# Shaping a nanobody against ribosomal protein eL30

A bulky tryptophan, set on a helix beside a phenylalanine and a nearby loop, marks this site on large ribosomal subunit protein eL30 from the Asgard archaea.

Target sequence: MSSKEEAVNLEKALRITLKTGKVIIGSKRSLKAIKKGQLRMIIKANNCPKRISSDIDKYCNEFEPKIDVYDFKGSSWDLGFLCGKPYMISVLGIVSAGDSEITKLIRG

Starting nanobody: EVQLVESGGGLVQAGESLRLSCAASGSSVSNVLAGWYRQPPGKQREGVAAIDSDGKAGYAESVKGRFAISKANAKNTVYLQMNSLRPEDTAVYYCKVYDGGRIYWGQGTQVTVSS

A model of the two together, with the target as the first chain:
């Protein structure tokens, strides 16, 4: 039994990160940020194209320190909506969590 | 408290048009991201269109050129104009609003398109 449902916790944490932290939107920009060591975490929508998802996983494993990859249960429409955008977001990079505990959702 | 009430659904023939309305209370549609999702029979709910506070709109590929999302700020209402309807557009249509970091859903309105 989970003490917190994934969707509820992520929505709350992401809102705080969007207000108090820094994110990078999009797969190309996120891949570049991985190479620069700028990301703490990556969120992938459940319908992220397989090629993009594979590239993200590869880059996250190649660079230190290891970047946590979170498989969001919702679609790219859902992730875009959570970010306040009227377009789909397949990949979201977390540069700084700000005041949120978003990075702890993976560890528990 | 935010409440969303959809209306305008019904039965139409393929090729016809229909306009859905989403009346909001407890939130100003001018200041929020609003959108429409749909759930076809036996399928997962999918995004259709969204419009942000600046009036910038985005659409699912399957509806581009046929559907138009808009807001009437004076009526605090979000619209979905659906033209050139097809049987595959048959679904329950839901209004969705993102306000203050929270997501709110309407109750849904049925759209049925017969051939």
């Amino acid at each position: 039994m989970s003490s917190k449902e994934e969707a509820v916790n992520l929505e709350k944490a992401l809102r705080i990160t969007l207000k108090t932290g820094k994110v990078i939107i999009g797969s190309k920009r996120s891949l570049k940020a991985i190479k620069k060591g700028q990301l703490r975490m990556i969120i992938k929508a459940n319908n992220c194209p397989k090629r993009i998802s594979s590239d993200i996983d590869k880059y996250c494993n190649e660079f230190e320190p290891k970047i946590d990859v979170y498989d969001f249960k919702g679609s790219s429409w859902d992730l875009g909506f959570l970010c306040g955008k009227p377009y789909m977001i397949s990949v979201l990079g977390i540069v700084s969590a700000g005041d949120s505990e978003i990075t702890k959702l993976i560890r528990g | 408290e935010v409440q969303l009430v959809e209306s305008g659904g019904g039965l139409v023939q393929a090729g016809e048009s229909l306009r859905l309305s989403c009346a909001a209370s407890g939130s100003s549609v001018s200041n929020v991201l609003a959108g429409w999702y749909r759930q076809p029979p036996g399928k997962q709910r999918e995004g259709v269109a969204a419009i942000d506070s600046d009036g910038k709109a985005g659409y699912a590929e399957s509806v581009k050129g046929r559907f138009a999302i808009s807001k009437a700020n004076a009526k605090n209402t979000v619209y979905l104009q659906m033209n050139s309807l097809r049987p595959e557009d048959t679904a329950v249509y839901y209004c969705k609003v993102y306000d203050g970091g929270r997501i709110y859903w309407g109750q849904g309105t049925q759209v049925t398109v017969s051939s």

All structures and binding changes here are computed from modelled interfaces, not measured. Numbering runs sequentially along each chain rather than following an antibody scheme.

The starting nanobody is the first running best, and swaps carry forward only when a variant takes that place.

## Trial 1

Would you expect L33Q, A34L and K56W to push predicted affinity up or down? Far down. The binder's Leu33, in CDR1, rests against target Phe81, Gly84, Lys85 and Pro86, while the other swapped positions are peripheral. The variant has no reliable pose; burying polar glutamine may contribute.

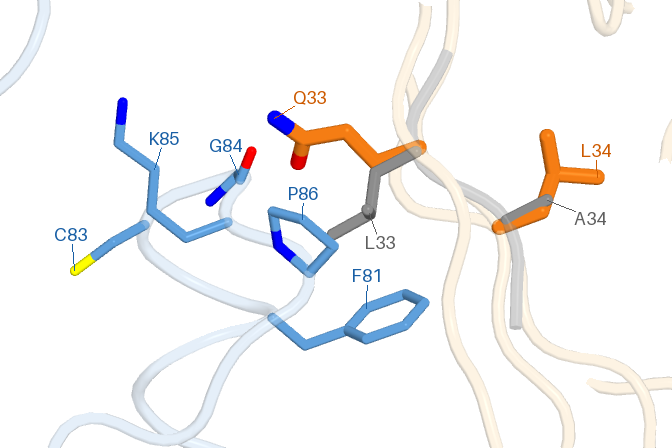
L33Q and A34L laid onto the earlier pose near target Phe81 and Pro86, with old side chains gray, new ones orange and target residues blue. In every panel, a dashed line is a polar contact in that particular model; a bond that most other predictions lack is treated as absent in the text.

## Trial 2

Up, down or flat: where do A50R, Y59N and G101P send modelled binding? Sharply down. Binder Ala50, in CDR2, meets target Pro86, whereas the other positions only graze the target. No convincing pose emerges, perhaps because arginine crowds the interface or proline distorts CDR3.

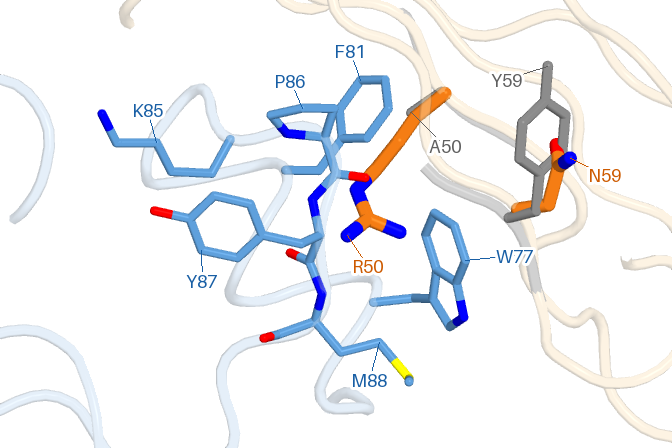
A50R and Y59N on the earlier pose, near target Trp77 and Pro86.

## Trial 3

Can the variant with D52E and Y98G out-bind the running best? No, it is predicted to fall far short. Binder Asp52 contacts target Pro86, and CDR3's Tyr98 covers target Phe81 and Leu82. Docking becomes uncertain, possibly because nothing compensates for the missing ring.

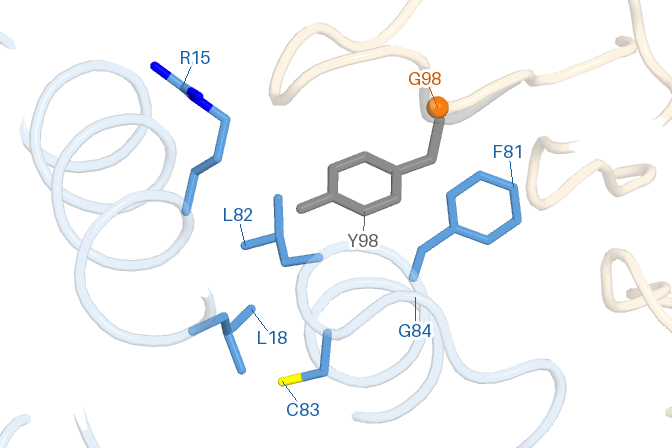
Y98G on the earlier pose, near target Phe81 and Leu82.

## Trial 4

Is Y98V a gain, a loss or neutral for predicted binding? A large loss. Replacing the binder's tyrosine is enough to unsettle this pose. Valine is hydrophobic, but probably too short to cover target Phe81 and Leu82.

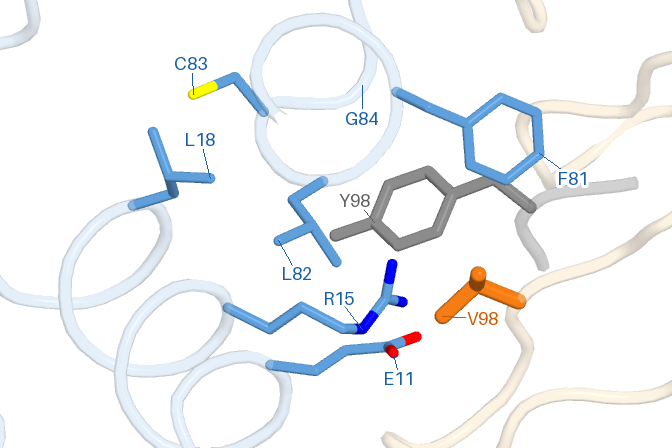
Y98V near target Phe81 and Leu82.

## Trial 5

After Y59W, does the modelled nanobody bind more or less avidly? Apparently neither. Both rings merely brush target Trp77 from CDR2, so the larger one seems to add nothing, and tyrosine stays.

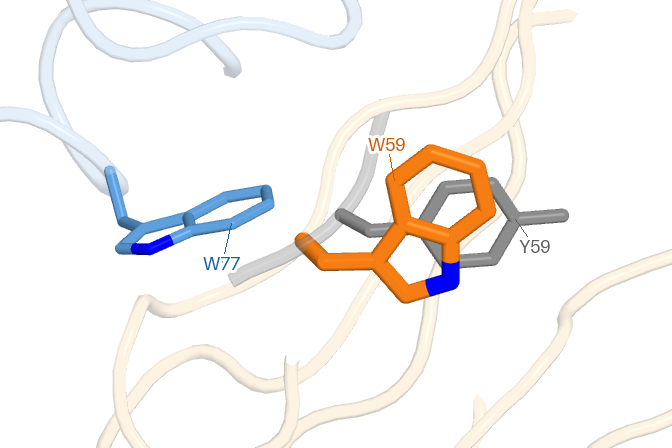
Y59W beside target Trp77.

## Trial 6

How do D52E, G58L and Y98G look for binding? Promising: the prediction improves greatly, making this the running best. The pose shifts, and CDR2's new Leu58 nestles against target Trp77 and Met88. Binder Glu52 meets target Tyr87 and Met88, hydrogen-bonding to the latter's backbone. Binder Leu33 trades target Gly84 and Lys85 for Gly80, Tyr87 and Met88, while binder Gly98 hardly reaches target Phe81.

Only G58L separates this variant from trial 3, so leucine makes the difference here. It probably supplies a hydrophobic anchor for a pose that can do without the CDR3 tyrosine.

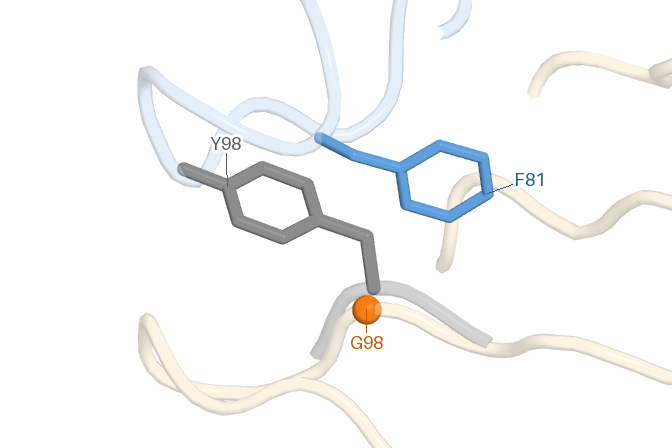
Y98G near target Phe81, with the old binder laid onto the new pose.

## Trial 7

Do you think E52F and V97M raise or lower computed affinity? They lower it greatly. Phenylalanine cannot reproduce binder Glu52's hydrogen bond to target Met88, and binder Val97 only skims target Phe81. Either swap could explain why no dependable pose remains.

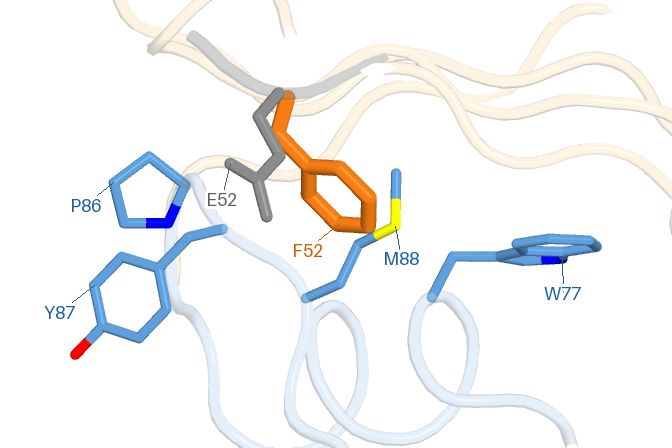
E52F on the earlier pose, near target Tyr87 and Met88.

## Trial 8

With L58W, is predicted binding up, down or flat? Steeply down. Binder Leu58 fits against target Trp77 and Met88, but the variant cannot be placed reliably. The rigid indole is probably too big for that space.

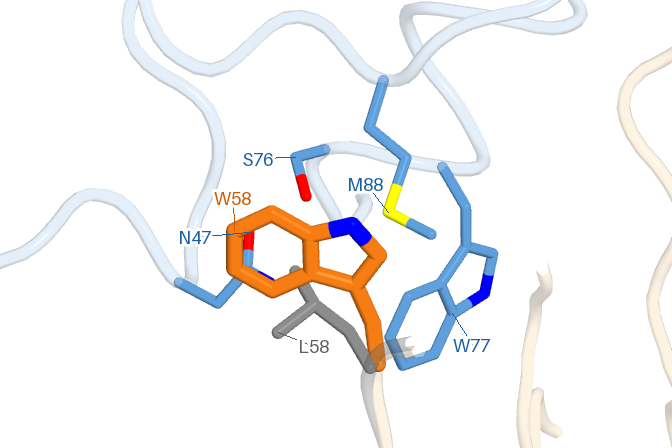
L58W on the earlier pose, near target Trp77 and Met88.

## Trial 9

Can K96F beat the running best in modelled binding? No, it trails badly. CDR3's Lys96, initially salt-bridged to target Asp78, now simply lies against target Phe81. Phenylalanine leaves the pose unresolved, suggesting that lysine's flexibility or charge suits this spot better than a ring.

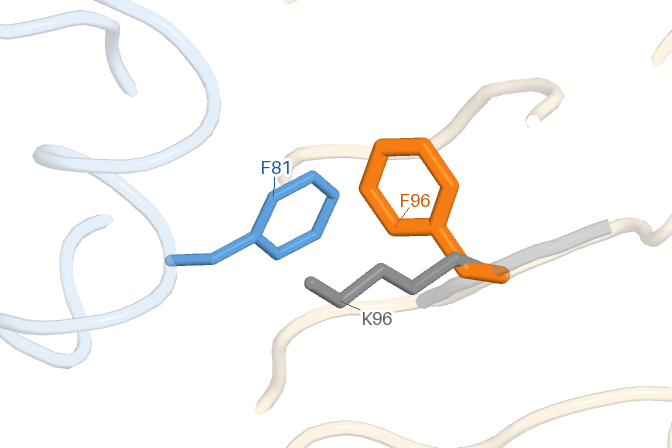
K96F on the earlier pose, beside target Phe81.

## Trial 10

Would you label E52D a gain, a loss or neutral? A predicted gain, and the new running best. The shorter aspartate gives up the hydrogen bond to target Met88, and binder Leu33 loses target Tyr87. However, binder Ser53 gains a hydrogen bond to target Pro86's backbone. Shortening the acid may let CDR2 settle more comfortably against the target loop.

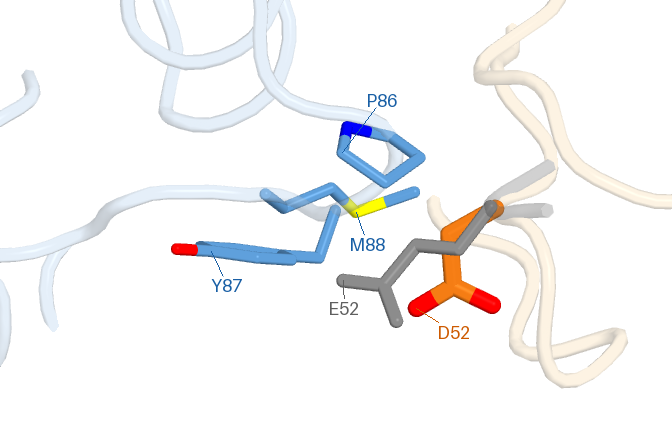
E52D near target Pro86, Tyr87 and Met88.

## Trial 11

After N31K and Y59G, should the nanobody bind more or less avidly? More avidly, by prediction, and both swaps join the running best. Before and after, these positions only graze target Pro86 and Trp77, respectively. Binder Leu33 and Asp52 now press on target Tyr87, suggesting an indirect effect that cannot be assigned to either swap alone.

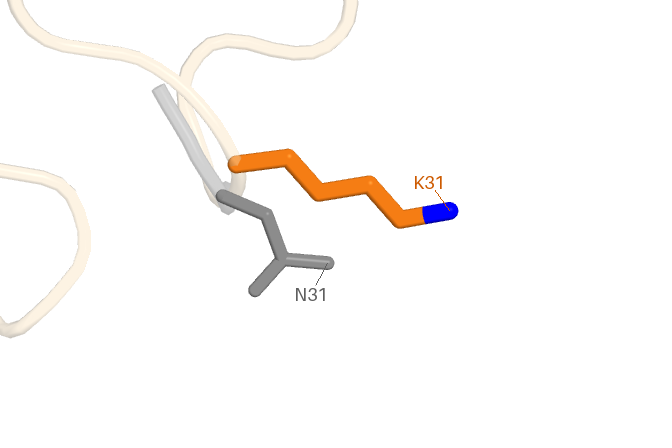
N31K, with no target residue close enough to draw.

## Trial 12

How do L58Y, G59R and V97I look? Poor; computed binding deteriorates greatly. Binder Tyr58 still contacts target Trp77 and Met88, and the other swapped positions stay marginal. Binder Ser53 loses a hydrogen bond to target Pro86's backbone, which may matter, but the contacts do not identify the responsible swap.

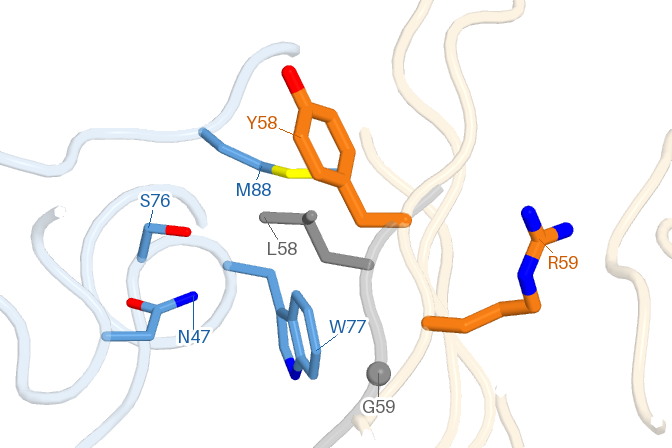
L58Y and G59R near target Trp77 and Met88.

## Trial 13

Which way would you say S53D and L58I push predicted affinity? Far down. The variant lacks a trustworthy pose. Aspartate cannot donate serine's side-chain hydrogen bond to target Pro86, and isoleucine branches differently from the leucine lying against target Trp77 and Met88. Either could be costly.

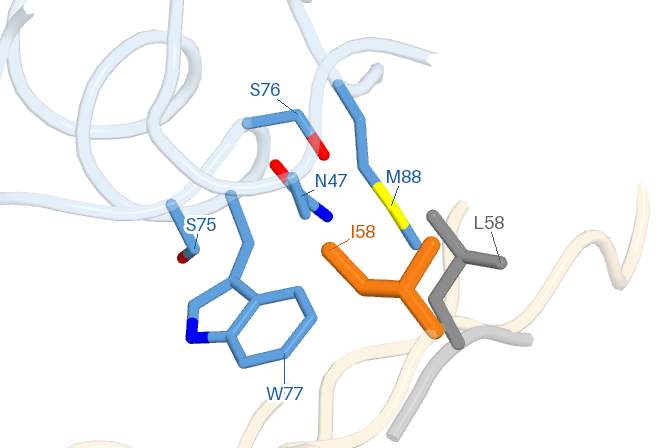
L58I on the earlier pose, near target Trp77 and Met88.

## Trial 14

Up, down or flat: what do K31T, V32M and G59P do to modelled binding? Down, by a lot. The CDR1 positions scarcely reach target Pro86, and binder Gly59 only brushes target Trp77. Such faint contacts do not explain why the pose becomes uncertain.

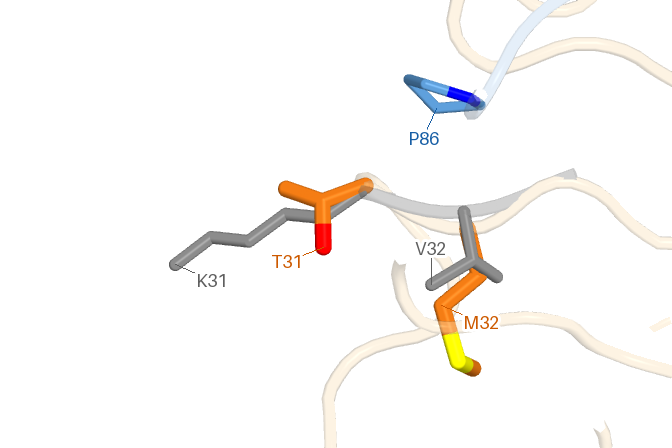
K31T and V32M on the earlier pose, near target Pro86.

## Trial 15

Can V32Q with G98S out-bind the running best? No, the prediction falls far short. Binder Val32 and Gly98 sit at the fringes of target Pro86 and Phe81, yet no clear pose survives. The contacts offer no explanation, though these residues may help shape their loops.

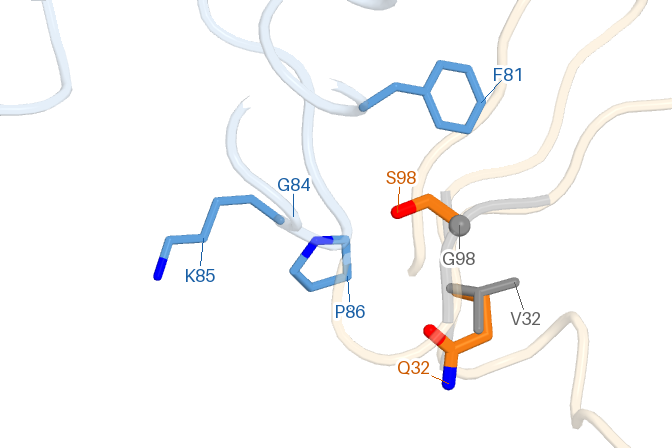
G98S and V32Q on the earlier pose, near target Phe81 and Pro86.

## Trial 16

Do L33V, G35L and D52F count as gain, loss or neutral? A heavy predicted loss. Binder Leu33 spans target Trp77, Gly80, Phe81 and the loop from Pro86 to Met88. Shortening it while enlarging binder Gly35 and Asp52 leaves no credible pose, plausibly through both gaps and crowding.

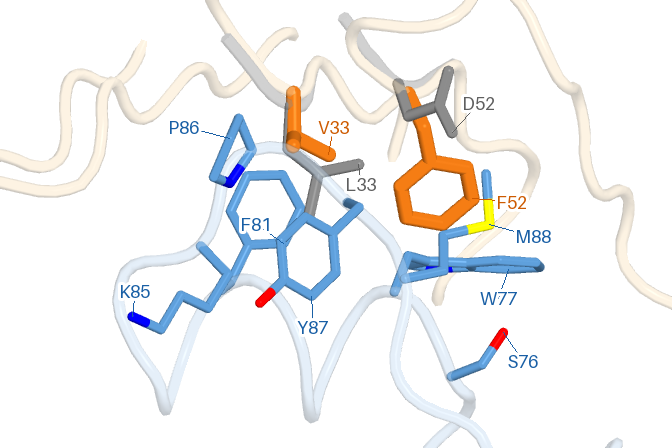
L33V and D52F on the earlier pose, near target Trp77, Phe81 and Tyr87.

## Trial 17

After S53V, is the nanobody expected to bind more or less avidly? Much less avidly. Binder Ser53 hydrogen-bonds to target Pro86's backbone through both its own backbone and its side chain. Valine removes the hydroxyl and adds branching, which may explain the uncertain docking.

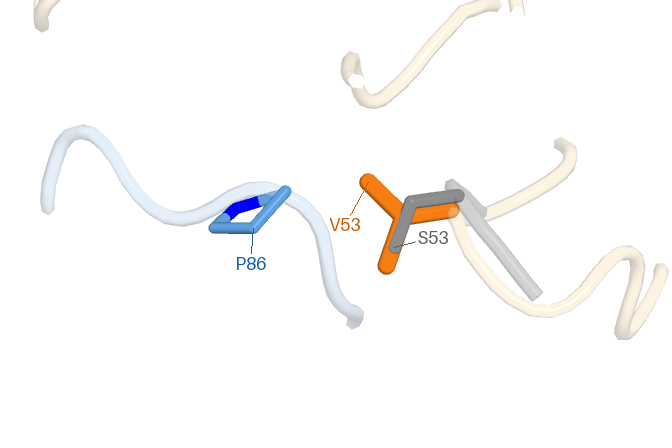
S53V on the earlier pose, beside target Pro86.

## Trial 18

How does G35F look for binding? Poor, with a large predicted drop. Binder Gly35 only just reaches target Phe81, and adding a ring yields no settled pose. There is probably too little room, since a faint contact need not mean an empty pocket.

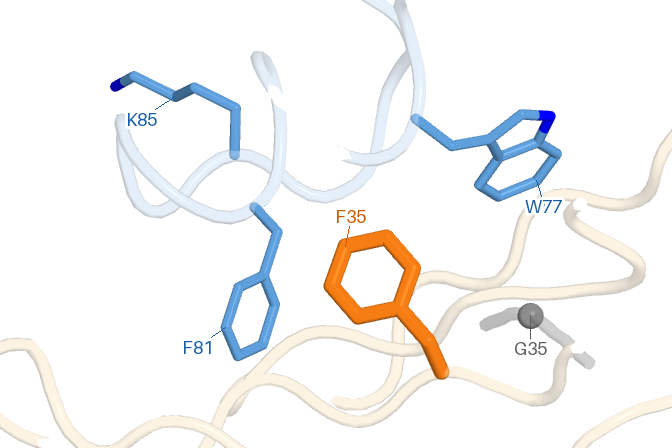
G35F near target Trp77, Phe81 and Lys85.

## Trial 19

In your opinion, does L33I move computed affinity up or down? Sharply down. Binder Leu33 bridges the target's helix and loop, and its isomer gives no reliable pose. With size unchanged, branching nearer the backbone is the likely problem.

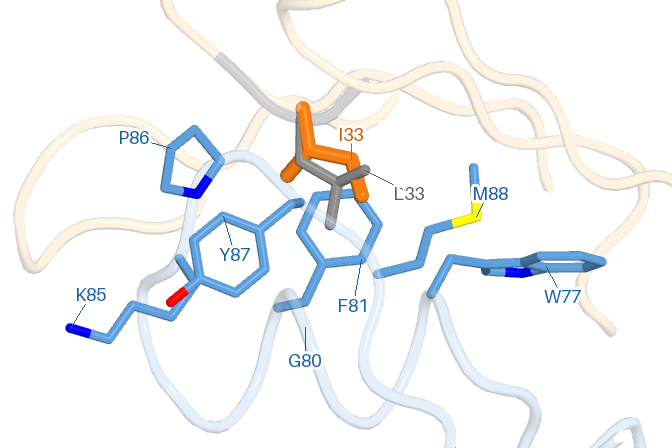
L33I on the earlier pose, near target Trp77, Phe81, Pro86 and Met88.

## What this target wants

The overall best is the design from trial 11, with a confidently modelled interface and far better predicted binding than the start. It carries N31K, G58L, Y59G and Y98G, with position 52 back at aspartate.

Final nanobody: EVQLVESGGGLVQAGESLRLSCAASGSSVSKVLAGWYRQPPGKQREGVAAIDSDGKALGAESVKGRFAISKANAKNTVYLQMNSLRPEDTAVYYCKVGDGGRIYWGQGTQVTVSS

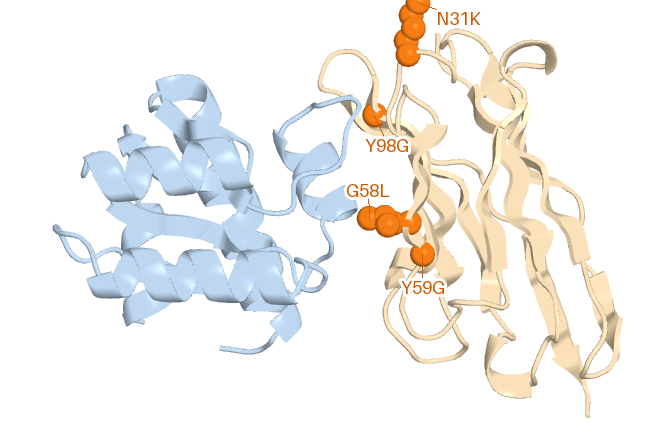
The final complex, with the target pale blue, the binder pale orange and side chains that differ from the start as orange spheres.

The predictions favor leucine at binder position 33, between the target's helix and loop, and at 58, against target Trp77 and Met88. Around them, binder Ala50 meets target Trp77, while binder Tyr37, Lys96 and Ile103 surround target Phe81.

For polar contacts, they favor serine at binder position 53, bonding to target Pro86's backbone, and a short aspartate at 52, against target Tyr87. The framework's Tyr37, never swapped, also hydrogen-bonds to target Asp78.

They disfavor large rings at binder positions 35, 58 and 96, valine at 53 and even isoleucine at 33. This largely hydrophobic site appears to reward closely fitting shapes over added bulk.